# Editing a nanobody against a ferredoxin subunit

The starting design is a 126-residue nanobody that uses CDR3 to sit against a mostly β-strand surface of its target, the ferredoxin subunit of a non-heme iron oxygenase from Actinomycetota. The structures here are models, and every effect on binding is predicted from them rather than measured.

Target: MAWKAIADLDQLEEGDMMLVQLGEPVCIVRLYEDEVVAVHNTCTHQQQPLNEGYLQDDDTLICPAHNSRFDLRTGEPIGIPAVTPIPVYACKIEDGAIWVDMEQQLNDAAIPHKPYH

Starting nanobody: EVQLVESGGGLVQPGGSLRLSCAASGRTSSINSMAWFRQAPGQEREFVAGINLGTGRTLYADSVRGRFTNSRDNSKNTLYLQMNSLRAEDTAVYYCAASLVEPDVIGTRPAIYDYWGQGTLVTVSS

Here is the predicted structure of the unmutated complex.
């Protein structure tokens, strides 16, 4: 486990997201109802930056380039053009800060730009 | 690894001024933000002032806004805190802190900062 405090919670409004570099580019999303999620910032369709996308009321994120849609809790794509999931990392609110643990990936998604093995 | 060394603390009368320095050494190119915190006896360490080194943006605690100013000397990897109009309640040990996390914000929580100096005592005599 490698929990890292990355930002004050009140510096990210509900419905907004921020990009943080934690060895990988990570999109931190503040959902409604005092919840945060962390996903890899690379859309699996054509590697577009997800932090420039659109959060939906059902906790999905639409990539701005070709409207690939991802469930932020599971990383799974919903419909086309993306067909593979995005990595989802452990993320929590504690002591007024947002924390991420990059050693705790919550799903099986491949890390973008790694050689295939 | 980053080392931070504070200097410039001392005894000063109310209404006076003091300038603190924080010299950073080691792998300083990886530092994203730097901040000053202070701790009075029996109190929690509190945020005083911060600066994002990439953007140059600054943030000040409400209790010091208008009296304290962050500045830096990029050629010497040194952060300064100019403290004016000092009050007895400014008495504390002042700590310099640095963070390697790359958000485009300045964090106010101590847990965000990866490196800390040993502190320099500021006493404002009444």

Numbering is sequential along each chain, not an antibody scheme. The binder's Val101, Glu102 and Pro103 lie against target Lys4, Ile6, Val20 and Gln21. Its residues 105 to 109 run past target Gln11, Asp8 and Gly96, and residues 111 to 114 meet target Trp99, Ala5, Ala7 and Lys4.

Each candidate edits the baseline, meaning the best design so far, and is compared with it.

## 1. L59A and T108V

Leu59, in CDR2, has no stable target contact, while Thr108 hydrogen-bonds to target Asp8 through both backbone and side chain. The substitutions sharply reduce predicted affinity, and no reliable pose emerges. Valine matches threonine's shape but lacks the hydroxyl, so losing that bond is a plausible cause, though L59A may contribute.

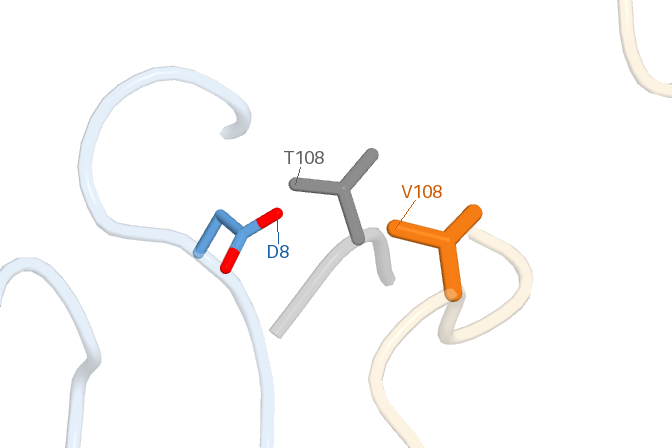
T108V beside target Asp8, with the old side chain gray, the new one orange and the target blue. Each close-up shows one of several predicted models, with close polar atoms joined by dashes; the text counts only contacts that most of the models share.

## 2. V105K and R109Y

Val105 rests against target Gln11. Arg109 bonds through its backbone to target Asp8 and leans on Gly96. Predicted affinity is lower than the baseline's, and the placement is uncertain. Tyrosine may be a poor replacement for a flexible cation near the target's acidic residues, or lysine may not suit the small contact at 105.

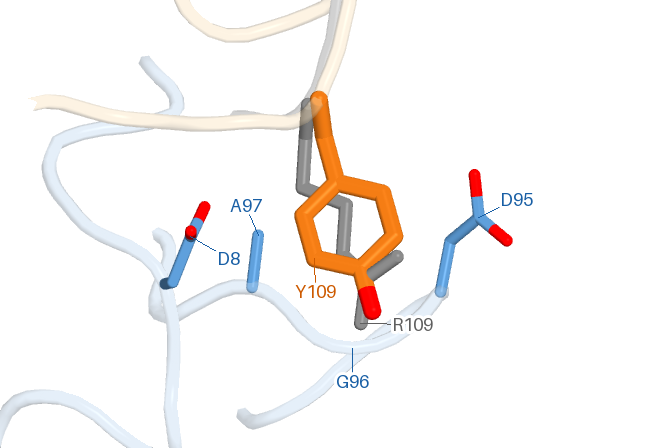
R109Y laid onto the baseline pose, near target Asp8, Asp95 and Gly96.

## 3. G107Y and D114Y

Gly107 only grazes target Asp8 and Gln11, while Asp114 forms a salt bridge with target Lys4. With both tyrosines introduced, predicted binding declines and the model finds no convincing pose. One ring may crowd the loop, and the other cannot supply the charge that pairs with Lys4.

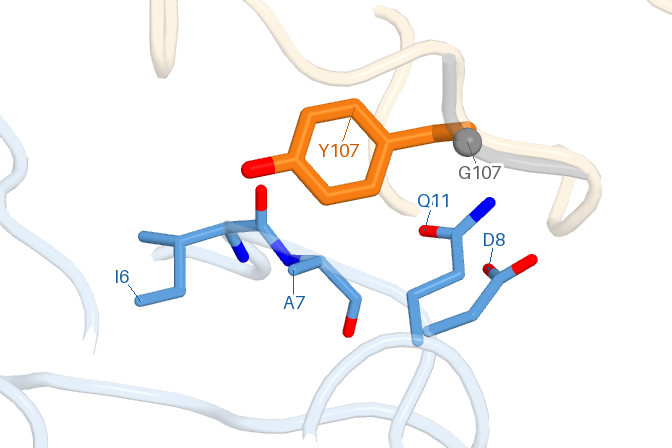
G107Y laid onto the baseline pose, near target Ala7, Asp8 and Gln11.

## 4. R109Y and D114E

These edits replace the arginine beside target Asp8 and Gly96 and the aspartate paired with target Lys4. The prediction places this candidate below the baseline, without a dependable pose. Glutamate keeps the negative charge, which casts suspicion on Tyr109, although the longer acid could also fit badly.

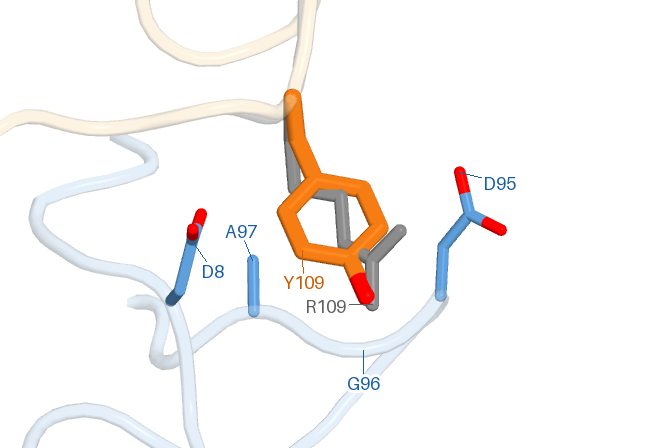
R109Y overlaid on the baseline pose, with target Asp8, Asp95, Gly96 and Ala97.

## 5. T108Y and D114S

Thr108 and Asp114 provide side-chain bonds to target Asp8 and Lys4, respectively. Together the edits severely impair modeled binding, leaving the pose unresolved. Tyrosine's hydroxyl sits much farther out than threonine's, and serine is uncharged, so both interactions are probably lost.

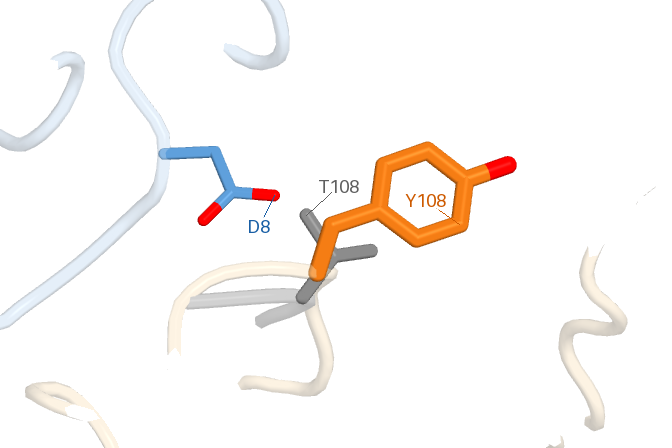
T108Y laid onto the baseline pose, beside target Asp8.

## 6. G107K and A111Y

Gly107 skims target Asp8 and Gln11, and Ala111 sits against target Trp99. These substitutions greatly reduce predicted affinity, and no trustworthy pose results. Both replace a tiny residue with a large one, so crowding is a reasonable guess.

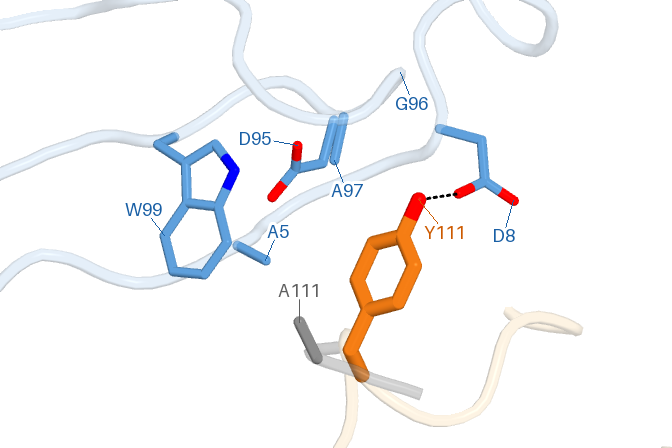
A111Y near target Ala5, Ala97 and Trp99.

## 7. G107Q and D114R

This candidate changes the glycine near target Asp8 and Gln11 and the acid facing target Lys4. Its computed affinity is far lower, with no settled placement. Arginine would turn attraction to Lys4 into repulsion, while glutamine may restrict a turn that needs glycine's flexibility.

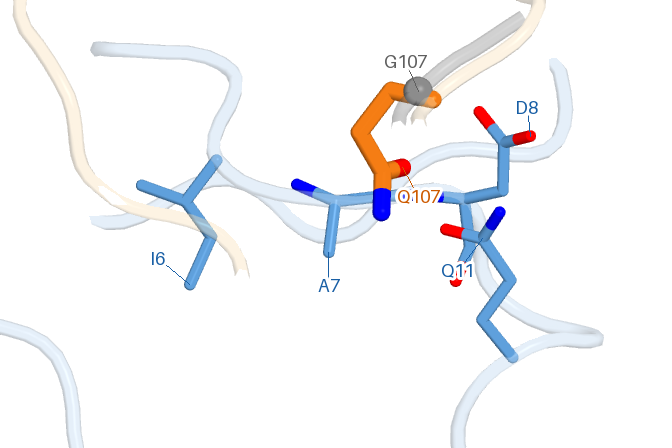
G107Q laid onto the baseline pose, near target Ile6, Ala7, Asp8 and Gln11.

## 8. A111M and I112A

Ala111 touches target Trp99, and Ile112 covers target Ala5 and Ala7. When both are edited, predicted binding drops steeply and the pose becomes unreliable. Moving bulk one position along could overfill the space by Trp99 while uncovering the two alanines.

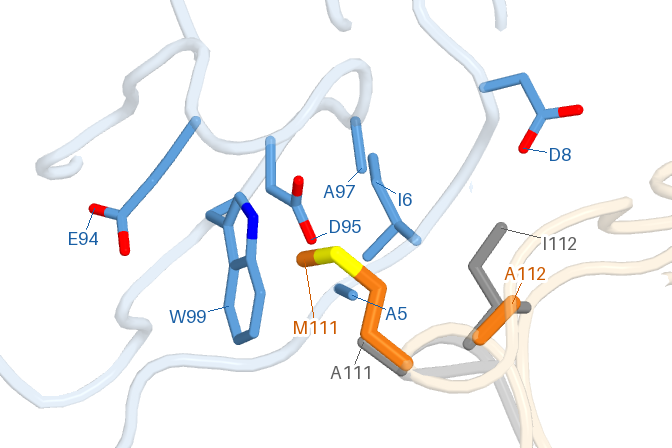
A111M and I112A laid onto the baseline pose, near target Ala5, Ile6 and Trp99.

## 9. I106L and A111W

Ile106 bonds through its backbone to target Gln11, and Ala111 contacts target Trp99. The model puts this candidate far below the baseline and cannot place it with confidence. Leucine could in principle keep a backbone bond, so the bulky tryptophan is the likelier problem, as with the earlier enlargements at 111.

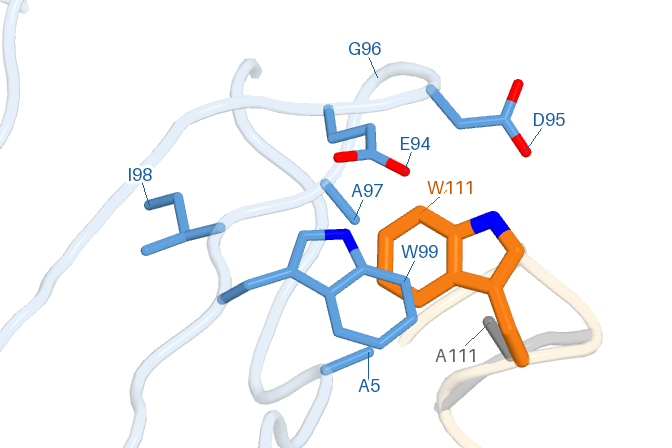
A111W laid onto the baseline pose, near target Ala5, Ala97 and Trp99.

## 10. L59F and I112V

Leu59 makes no lasting target contact, whereas Ile112 lies over target Ala5 and Ala7. The pair strongly impairs predicted binding, and no clear pose forms. That is a large effect for modest edits. Valine may cover the alanines less well, but the contacts offer no firm explanation.

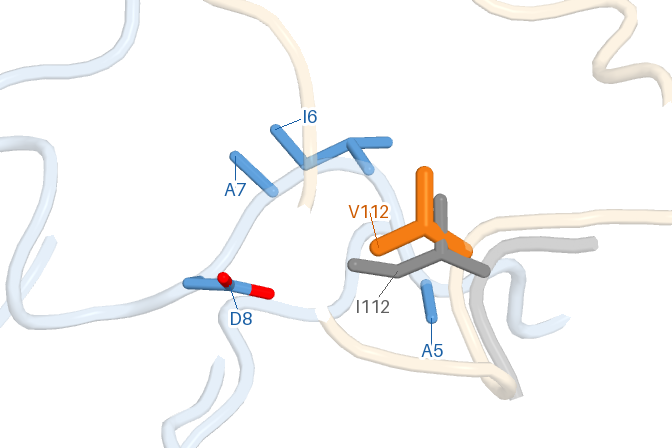
I112V beside target Ala5, Ile6 and Ala7.

## 11. N32Y and P103V

Asn32, in CDR1, has no persistent target contact, and Pro103 rests on target Val20. The substitutions greatly enhance predicted affinity, and this candidate becomes the baseline.

Val103 keeps the Val20 contact, while Tyr32 makes no steady contact of its own. The binder's Glu102 gains a backbone-to-backbone hydrogen bond with target Gln21, and Thr108 now also presses against target Asp8. Replacing proline with a strand-friendly valine may let the loop line up with the target's strand, though an indirect effect of Tyr32 cannot be excluded.

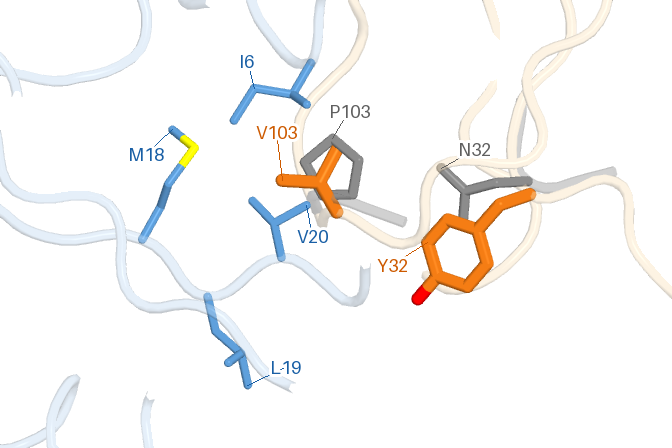
P103V and N32Y, shown with target Ile6, Met18, Leu19 and Val20.

## 12. V101Y and G107K

Val101 nestles against target Lys4 and Ile6, and Gly107 still brushes target Asp8 and Gln11. Predicted affinity is far lower than the new baseline's, and the pose is uncertain. Tyrosine may be too large for valine's spot, but G107K also appears in an earlier steep decline.

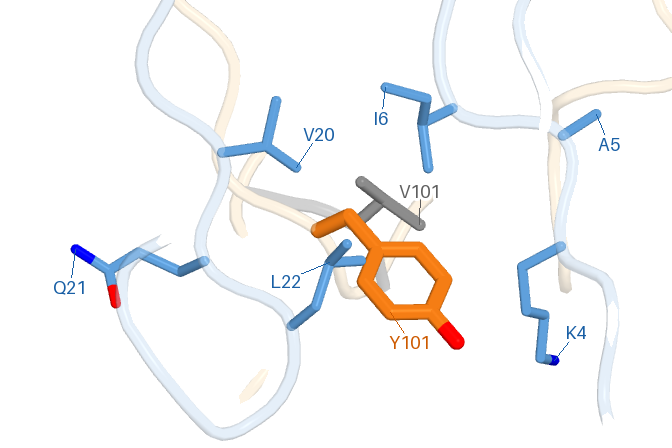
V101Y near target Lys4, Ile6, Val20 and Gln21.

## 13. L59S and G107N

In this baseline Leu59 just reaches target Gln11, and Gly107 lightly touches target Asp8 and Gln11. With these edits, modeled binding declines sharply.

Ser59 has no stable contact. Asn107 lies against target Ala7 and Asp8 and hydrogen-bonds to the Asp8 backbone. However, Val101 loses its contact with target Lys4, and Thr108 its close packing on Asp8. The new side chain may gain its contacts by displacing the rest of the loop.

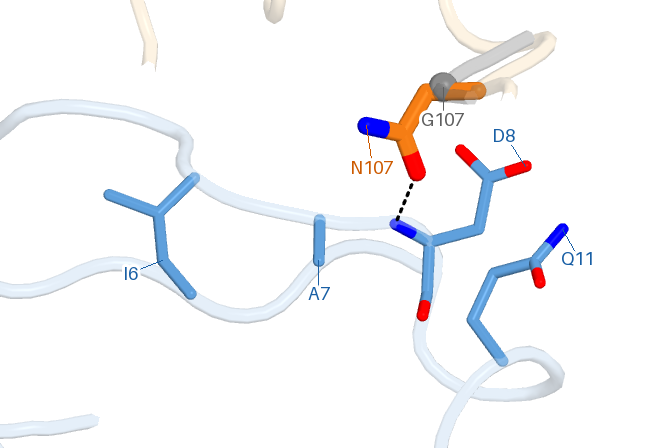
G107N beside target Ala7, Asp8 and Gln11.

## 14. T108R and D114L

Thr108 bonds to and sits snugly against target Asp8, and Asp114 pairs with target Lys4. The prediction places this candidate below the baseline.

Arg108 keeps the backbone bond and forms salt bridges with target Asp8 and Asp10, while Leu114 has no lasting contact. The new charge pairs apparently do not make up for losing threonine's close fit and the Lys4 bridge.

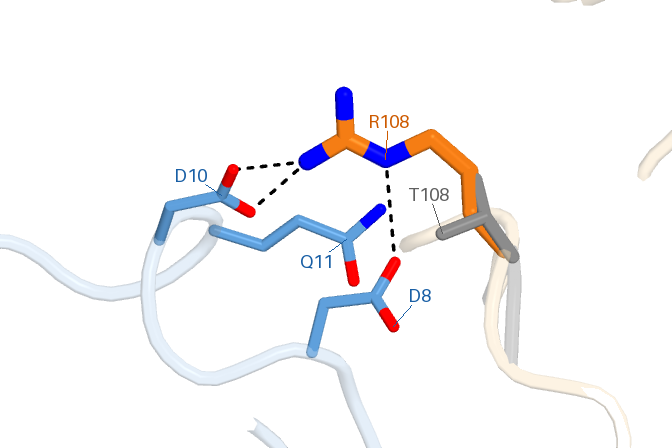
T108R near target Asp8, Asp10 and Gln11.

## 15. E102G and R109K

Glu102 lies against target Gln21 and shares a backbone bond with it. Arg109 now bonds to the backbone of target Asp95 and leans on Gly96. Together the edits improve predicted binding, and both are carried into the baseline.

Gly102 retains the backbone bond, which needs no side chain. Lys109 gives up Asp95, keeps Gly96, and both touches target Asp8 and bonds to it through its backbone. Lysine may fit this spot better, and removing a glutamate may help against an acidic target, but the two effects are not separated.

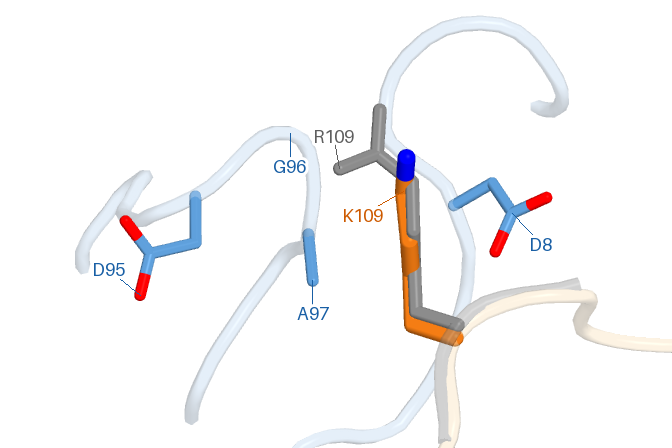
R109K among target Asp8, Asp95 and Gly96.

## 16. V101L and V105N

Val101 contacts target Lys4 and Ile6, and Val105 contacts target Gln11. These substitutions reduce predicted affinity by a wide margin.

Both new residues keep the same partners, but Gly102 loses its backbone bond to target Gln21. Valine's compact, β-branched shape at one or both positions may be what keeps that backbone aligned.

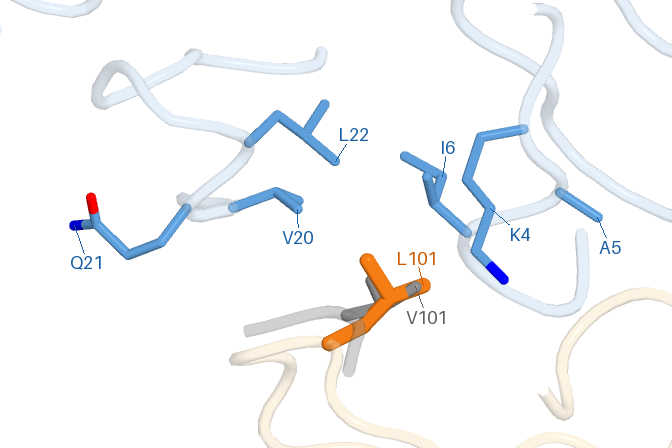
V101L near target Lys4, Ile6 and Gln21.

## 17. G102H and D114T

Gly102 shares its backbone bond with target Gln21, and Asp114 bridges to target Lys4. Computed affinity is lower than the baseline's.

His102 keeps the bond and adds side-chain contact with Gln21, while Thr114 makes no stable contact. The lost salt bridge is the more apparent cost.

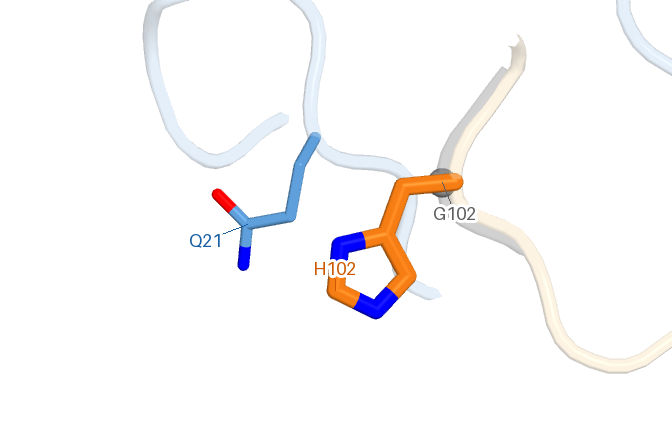
G102H beside target Gln21.

## What the predictions favor

The best design is candidate 15, carrying N32Y, E102G, P103V and R109K. It has a confidently modeled interface and is predicted to bind far better than the start.

Final nanobody: EVQLVESGGGLVQPGGSLRLSCAASGRTSSIYSMAWFRQAPGQEREFVAGINLGTGRTLYADSVRGRFTNSRDNSKNTLYLQMNSLRAEDTAVYYCAASLVGVDVIGTKPAIYDYWGQGTLVTVSS

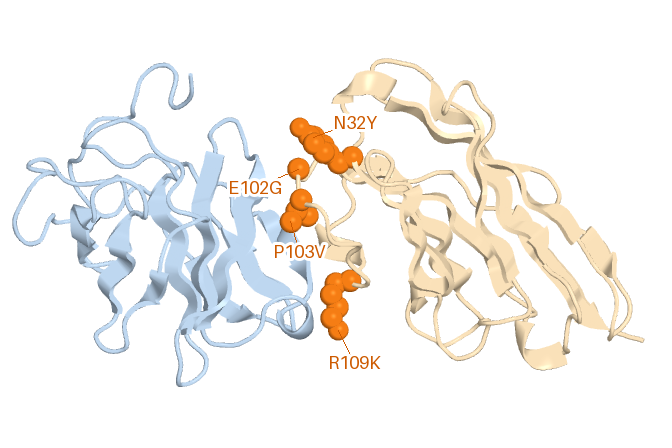
The final complex, with the target pale blue, the binder pale orange and the side chains that differ from the start as orange spheres.

Every candidate changes two residues, so preferences at single positions are inferences. The predictions favor a CDR3 held by backbone hydrogen bonds: binder 102 to target Gln21, 106 to Gln11, 108 and 109 to Asp8, and 112 to Lys4. Compact hydrophobic side chains fill in around them, with Val101 on target Lys4 and Ile6, Val103 on Val20, Val105 on Gln11, Ala111 on Trp99, and Ile112 across Ala5, Ile6 and Ala7.

Among polar side chains, the models favor threonine at 108 for target Asp8, lysine at 109 beside Asp8 and Gly96, and aspartate at 114 for Lys4. Position 102 can do without a side chain.

They argue against adding a side chain at 107, enlarging 101 or 111, shrinking 112, putting tyrosine at 109 or replacing Asp114. Every candidate that changes Leu59 also fares much worse, for reasons its slight contact does not explain. Against this target, extra contacts seem to matter less than preserving the loop's fit and its backbone bonds.